Q: The target is a DUF4232 domain-containing protein from Streptomyces antimycoticus: MDYDGQQTARVVLKNTGTADCTMVGFPGLQLQTAHGDTWDLPRSHAKPKPVRLSEGERVGFDITLLASTHDDDRKFEPNQVVITPPNERRNLLLDWPYGGALLDQSGATHPGTYLGPVSAAE

The starting design is a 64-residue minibinder: LFIQITLDLNGPYTIELIFYFKDKNGREIVLRFPIEAESQEELNRLMREAVAAARRAEREAQAQ

Where do they meet?

A: The binder's first strand pairs with the backbone of target Arg10, Val12 and Lys14. The following loop reaches target Thr16, and a binder helix lies along target Leu93 to Tyr98. All structures and outcomes here are computed, not measured.

Q: Does Ile5→Ala + Arg48→Gln + Arg55→Lys in the binder leave binding unchanged?

A: No, predicted binding drops sharply, so the start remains the working design. Strand residue Ile5 rests against target Leu94, Pro97 and Tyr98. On the helix, Arg48 forms a salt bridge with target Asp95, and Arg55 hydrogen-bonds to the backbone of target Tyr98. The mutant cannot be placed reliably, so lost packing and charge pairing are only inferred causes.

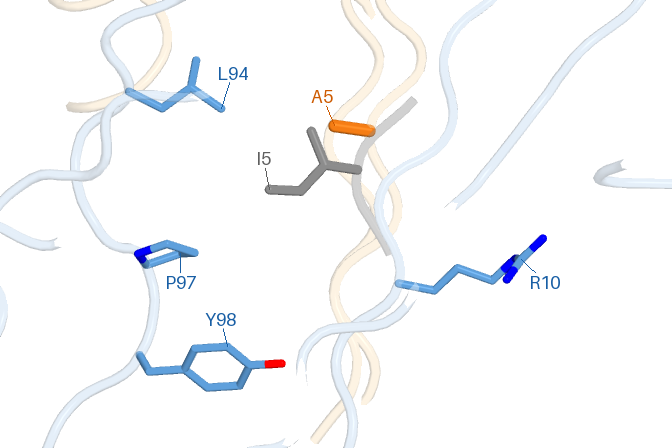
Ile5→Ala, with the old side chain gray, the new one orange, and target Arg10, Leu94, Pro97 and Tyr98 blue. Only one of the repeated predictions is pictured each time, with dashes for its possible hydrogen bonds; the text follows the consensus of the predictions, so the two can differ.

Q: Which binds more tightly, Phe2→Pro + Leu9→Gln + Asn10→Asp or the working design?

A: The working design, by prediction. In its loop, Leu9 nestles against target Leu13, Met23 and Pro85, while Asn10 hydrogen-bonds to target Thr16 and Gly17. Phe2 only grazes target Thr8. The new contacts are uncertain, but glutamine may be too polar for that hydrophobic patch, and proline may distort the strand.

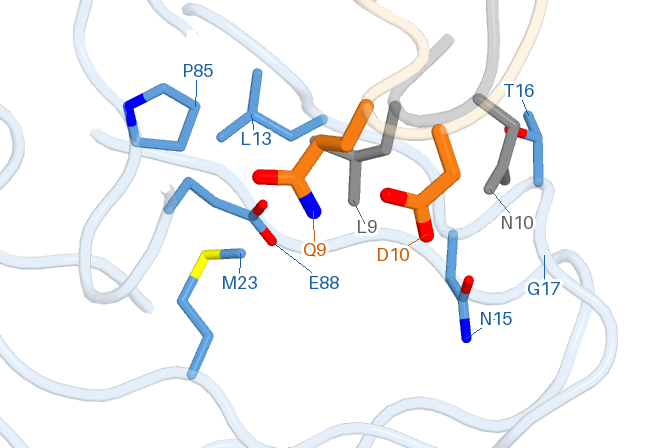
Leu9→Gln + Asn10→Asp, with target Leu13, Thr16, Gly17, Met23 and Pro85.

Q: Would you expect Ile3→Met + Asp8→Gln + Arg55→Phe to loosen the binder's hold?

A: Yes, the modelled hold loosens. On the strand, Ile3 touches target Pro97 and Tyr98, and Asp8 hydrogen-bonds to target Thr16. Phenylalanine cannot donate a side-chain hydrogen bond as Arg55 can, but without a dependable structure, any of the three could be responsible.

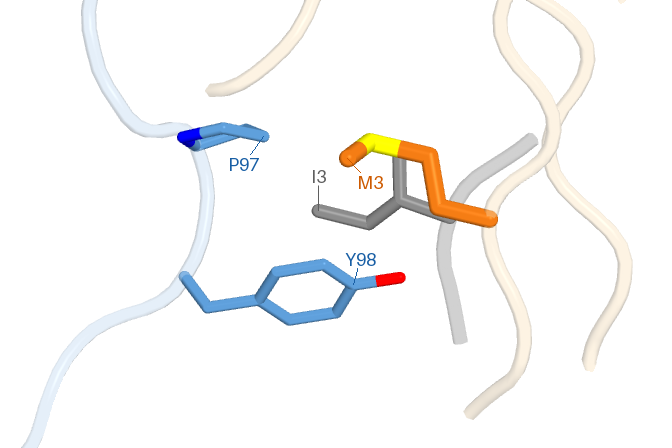
Ile3→Met, with target Pro97 and Tyr98.

Q: Any binding penalty from Phe2→Leu + Asp8→Ser + Leu9→Lys?

A: Yes, a predicted penalty. The mutant's placement is unresolved. Lysine would bring a charge to the hydrophobic spot Leu9 fills, and serine might not preserve Asp8's bond to target Thr16.

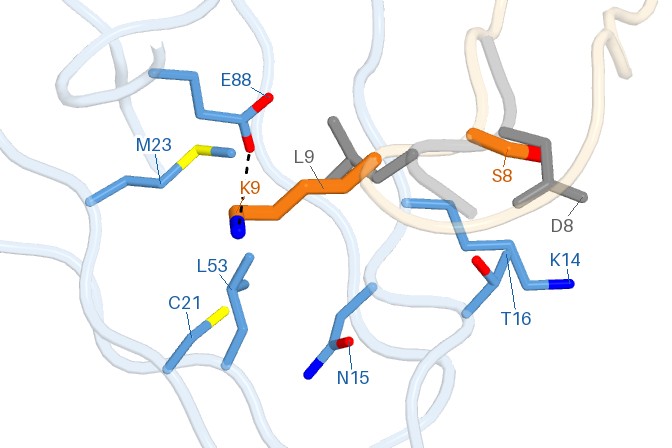
Asp8→Ser + Leu9→Lys, with target Lys14, Asn15, Thr16 and Met23.

Q: Is Ile5→Gln worth pursuing for binding?

A: No, it is predicted to bind far worse, and here a single change is responsible. No clear binding geometry emerges, but a polar amide probably substitutes poorly for hydrocarbon against target Leu94, Pro97 and Tyr98. Burying an amide costs its hydrogen bonds to water.

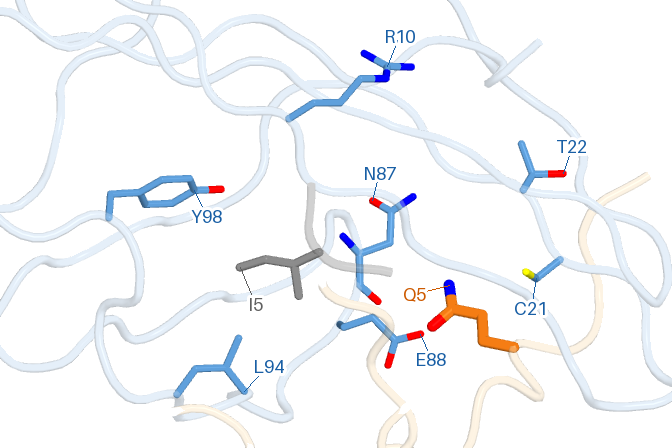
Ile5→Gln laid onto the working design's pose, with target Arg10, Leu94 and Tyr98.

Q: What does Leu7→Tyr + Leu9→Trp + Asn10→Glu mean for binding?

A: Decline, the prediction says. Leu7 points from the paired strand toward target Val11, Leu13, Leu92 and Leu94. Two bulky aromatics may crowd the spaces the leucines fill, and glutamate may disturb the loop's hydrogen bonds, though the new arrangement is unknown.

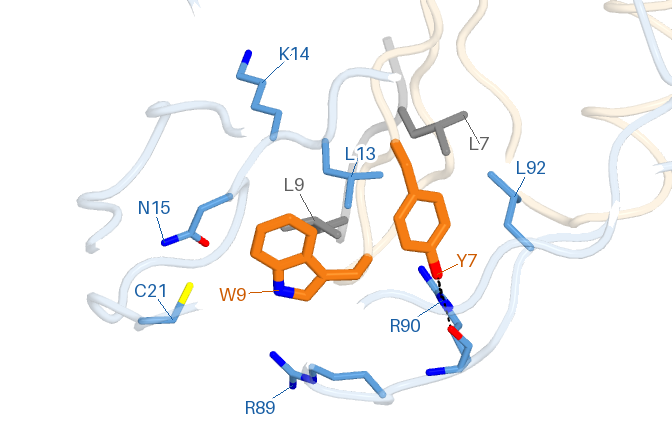
Leu7→Tyr + Leu9→Trp, with target Leu13, Lys14, Arg90 and Leu92.

Q: Does binding stay the same with Ile3→Ser + Asp8→Glu + Leu9→Lys?

A: No, computed binding falls steeply. There is no trustworthy complex to inspect, but replacing Ile3 and Leu9 with polar residues plausibly weakens packing at both ends of the strand, near target Tyr98 and Met23 respectively.

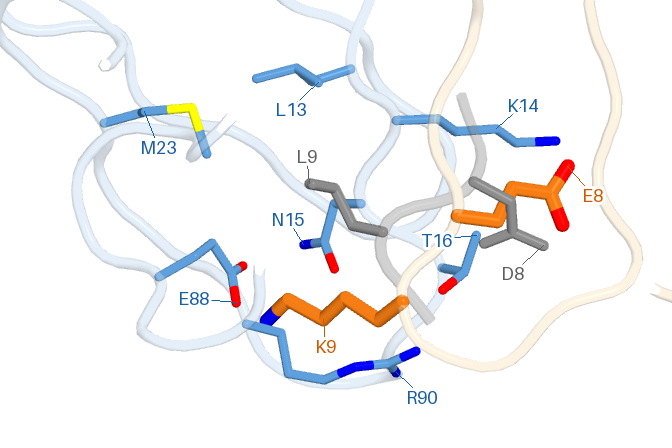
Asp8→Glu + Leu9→Lys, with target Leu13, Thr16, Met23 and Glu88.

Q: Compare Ile5→Leu + Pro12→Tyr + Gln40→Arg with the working design. Which holds tighter?

A: The working design is expected to. Its helix residue Gln40 hydrogen-bonds to the backbone of target Leu93, while loop residue Pro12 just brushes target Arg90 and Leu92. Leucine keeps position 5 hydrophobic but moves the branch point, so shape may matter. With three changes and an unsettled structure, that stays tentative.

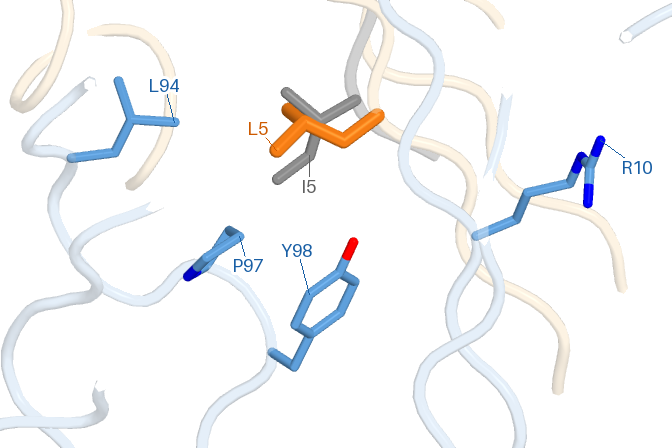
Ile5→Leu, with target Arg10, Leu94, Pro97 and Tyr98.

Q: Should Leu7→Ala + Leu43→Tyr + Asn44→Glu loosen the hold?

A: Yes, greatly, in the prediction. Alanine removes most of the side chain facing target Leu13 and Leu92. On the helix, Leu43 makes only glancing contact, but Asn44 lies against target Asp95, which could repel glutamate. Both explanations rest on the old contacts, since the new ones are unreliable.

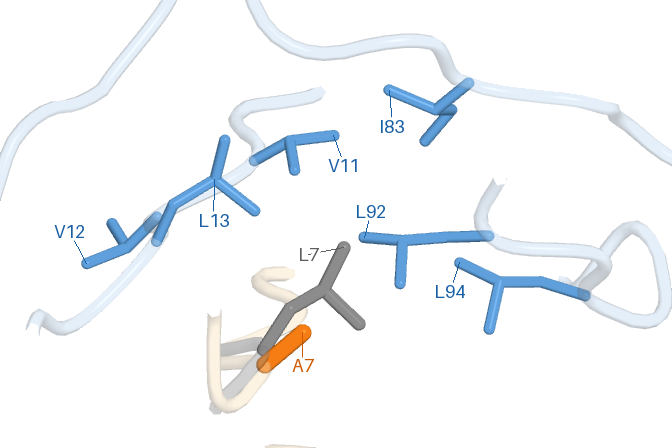
Leu7→Ala, with target Val11, Leu13, Ile83, Leu92 and Leu94.

Q: Is there a penalty for Leu7→Phe alone?

A: Yes, predicted binding weakens. Phenylalanine is hydrophobic too, so the space between target Val11, Leu13, Leu92 and Leu94 seems to prefer leucine's shape to a flat ring. The model is too uncertain to establish a clash.

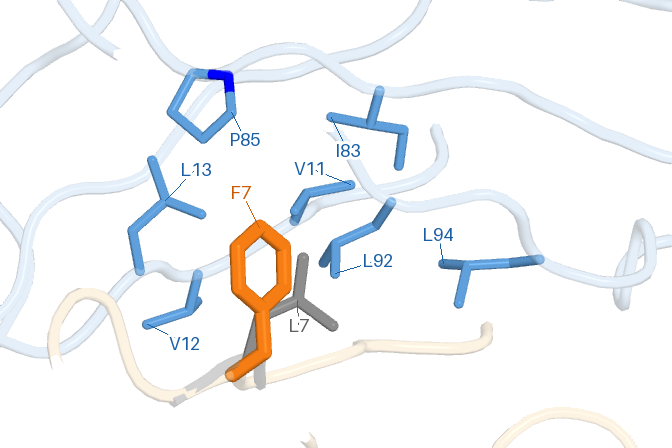
Leu7→Phe, with target Val11, Leu13, Pro85, Leu92 and Leu94.

Q: Is Gln4→Gly + Leu7→Val + Leu9→Val worth taking forward?

A: No, it is expected to bind worse. Gln4 lies against target Val12, and glycine removes that side chain while making the strand more flexible. The shorter valines may not reach as far toward target Leu13, although where this mutant sits is unclear.

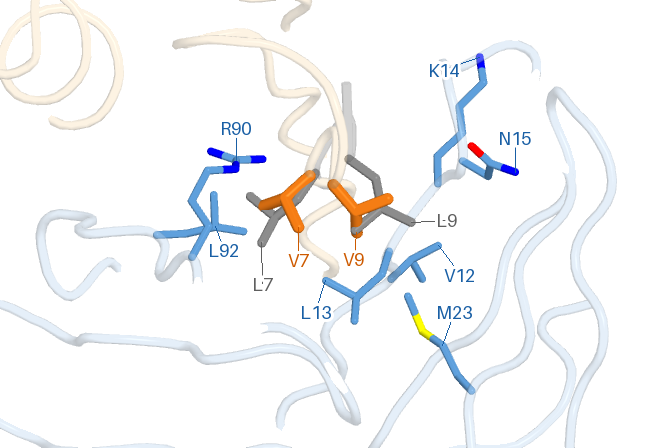
Leu7→Val + Leu9→Val, with target Val12, Leu13, Met23 and Leu92.

Q: How would you sum up the effect of Phe2→Leu + Ile3→Val + Ile5→Glu?

A: A large predicted decline. The first two changes stay hydrophobic, whereas glutamate would put a charge beside target Leu94 and Pro97. That is the likeliest cause given Ile5→Gln, but no firm structure confirms it.

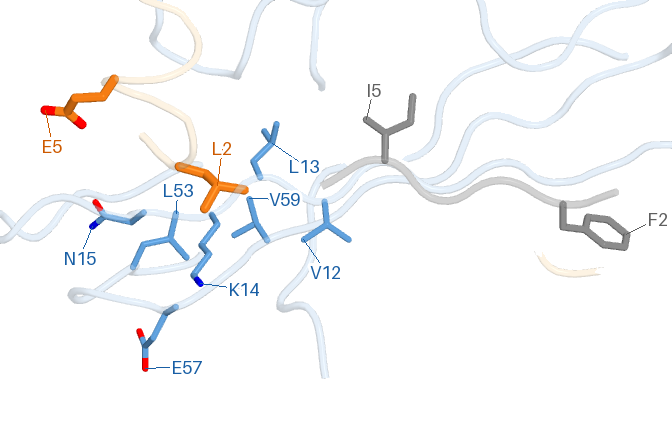
Phe2→Leu + Ile5→Glu laid onto the working design's pose, with target Val12, Leu13, Lys14 and Leu53.

Q: Does Phe2→Val + Ile5→Glu + Arg48→Lys leave binding as it is?

A: No, modelled binding goes far down, and the start is still the working design. The new contacts cannot be read with confidence. Lysine keeps a positive charge available for target Asp95, so suspicion again falls on glutamate in Ile5's hydrophobic seat.

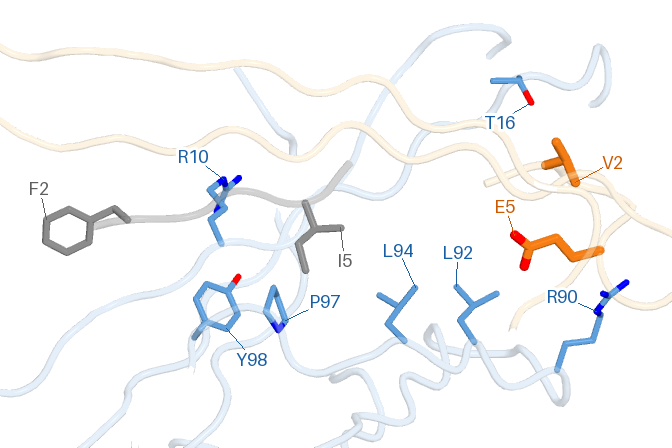
Phe2→Val + Ile5→Glu laid onto the working design's pose, with target Arg10, Leu94, Pro97 and Tyr98.

Q: Which binds more tightly, Leu1→Met + Thr14→Gly + Met47→Val or the working design?

A: The mutant, by prediction, and it becomes the working design. On the helix, Met47 packs against target Leu94, whereas the compact Val47 lightly touches target Leu94 and Asp95. Binder positions 1, at the tip, and 14, in the second strand, make no lasting contact before or after. Elsewhere, Asp8 gains a backbone hydrogen bond with target Arg90. A small resettling may help, but no one change can be credited.

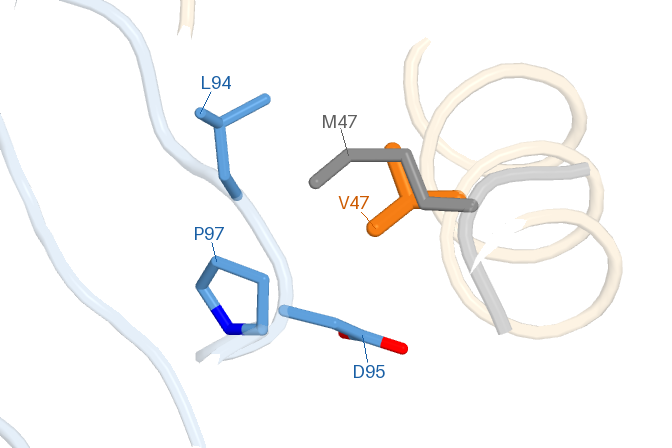
Met47→Val, with target Leu94, Asp95 and Pro97.

Q: Would you expect Leu7→Gly to loosen this design's hold?

A: Yes, the computed hold loosens, so leucine stays. In this design Leu7 contacts target Val11, Leu13, Ile83 and Leu92, and its backbone pairs with target Val12 and Lys14. Glycine presumably empties that space and slackens the strand, though the mutant has no well-defined placement.

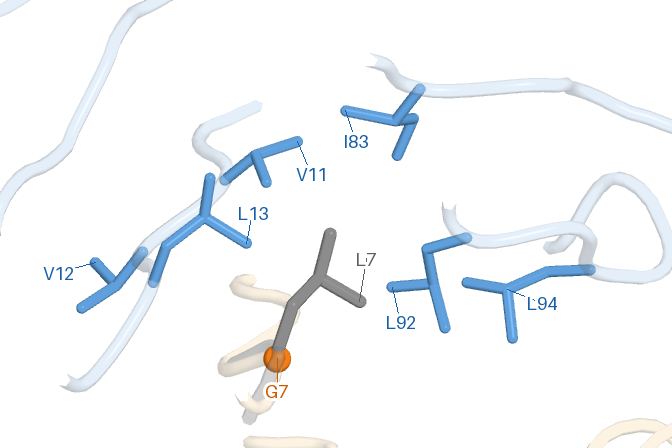
Leu7→Gly, with target Val11, Leu13, Ile83 and Leu92.

Q: Any binding penalty from Gly11→Asp?

A: None; it is a predicted bonus, and the change is kept. Loop residue Gly11 has a backbone hydrogen bond with target Arg90, while Asp11 has no persistent target contact. Asp8 also loses its bond with target Arg90, and Ile3 its packing against target Pro97. The contacts do not explain this gain.

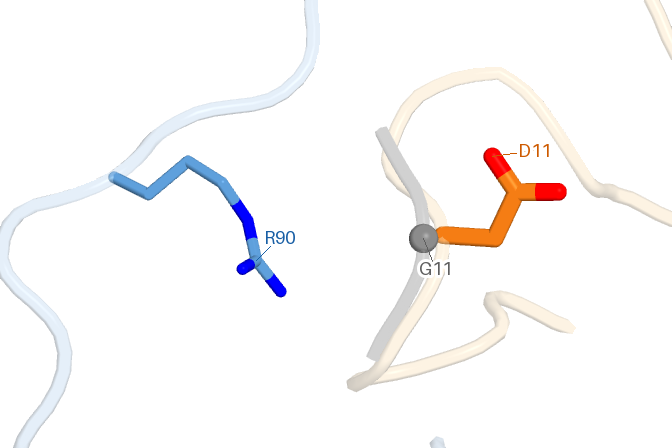
Gly11→Asp, with target Arg90.

Q: Is Ile5→Val + Ile15→Ala + Glu38→Asp worth pursuing?

A: Yes, it is predicted to bind better, and all three changes carry forward. Val5 keeps the backbone bonds to target Arg10 and Val12 and still touches target Leu94, but no longer target Tyr98. Like isoleucine, valine is hydrophobic and branches at the beta carbon, which probably suits this strand. In the second strand, Ala15 gives up Ile15's contact with target Leu94, and loop position 38 has no steady contact either way. Ile3 loses its hydrogen bond to target Tyr98, and Leu7 its contacts with target Val11 and Ile83. These losses leave the improvement unexplained.

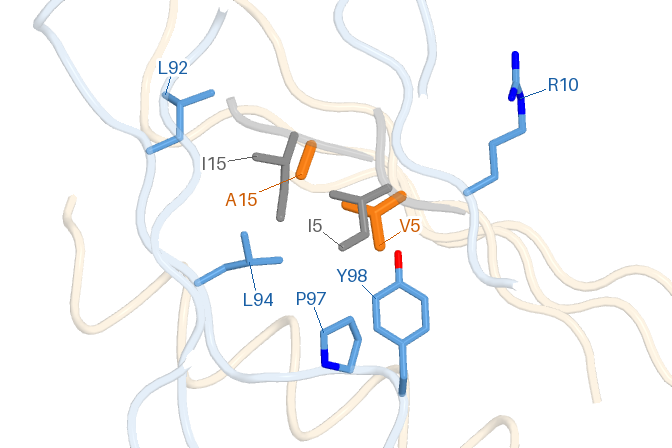
Ile5→Val + Ile15→Ala, with target Arg10, Leu92, Leu94 and Tyr98.

Q: Which design comes out best overall?

A: The one carrying Leu1→Met + Ile5→Val + Gly11→Asp + Thr14→Gly + Ile15→Ala + Glu38→Asp + Met47→Val: MFIQVTLDLNDPYGAELIFYFKDKNGREIVLRFPIEADSQEELNRLVREAVAAARRAEREAQAQ

It is predicted to bind far better than the start, with a confidently modelled interface.

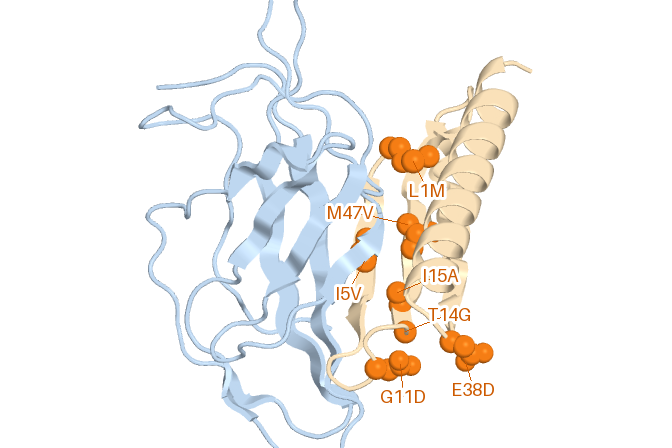
The final complex, with the target pale blue, the binder pale orange, and side chains that differ from the start as orange spheres.

Q: What does this target want from a binder?

A: The predictions favor a strand paired with target Arg10, Val12 and Lys14, presenting aliphatic side chains of particular shapes. That means valine or isoleucine at binder position 5 against target Leu94, leucine at 7 against target Leu13 and Leu92, and leucine at 9 against target Met23 and Pro85. Single changes support the importance of positions 5 and 7, while the case for 9 rests on combined changes.

Around that core, the best model has Phe2 against target Thr8 to Arg10, Ile3 against target Tyr98, and polar Asp8 and Asn10 bonding to target Thr16. Its helix offers Gln40 to target Leu93, Asn44 and positive Arg48 to target Asp95, and Val47 and Val51 to target Leu94 and Pro97. Aspartate is favored over glycine at binder position 11, despite making no steady contact.

The predictions disfavor polar or very small residues at binder position 5, aromatic or shortened ones at 7, and probably polar, charged or bulky ones at 9.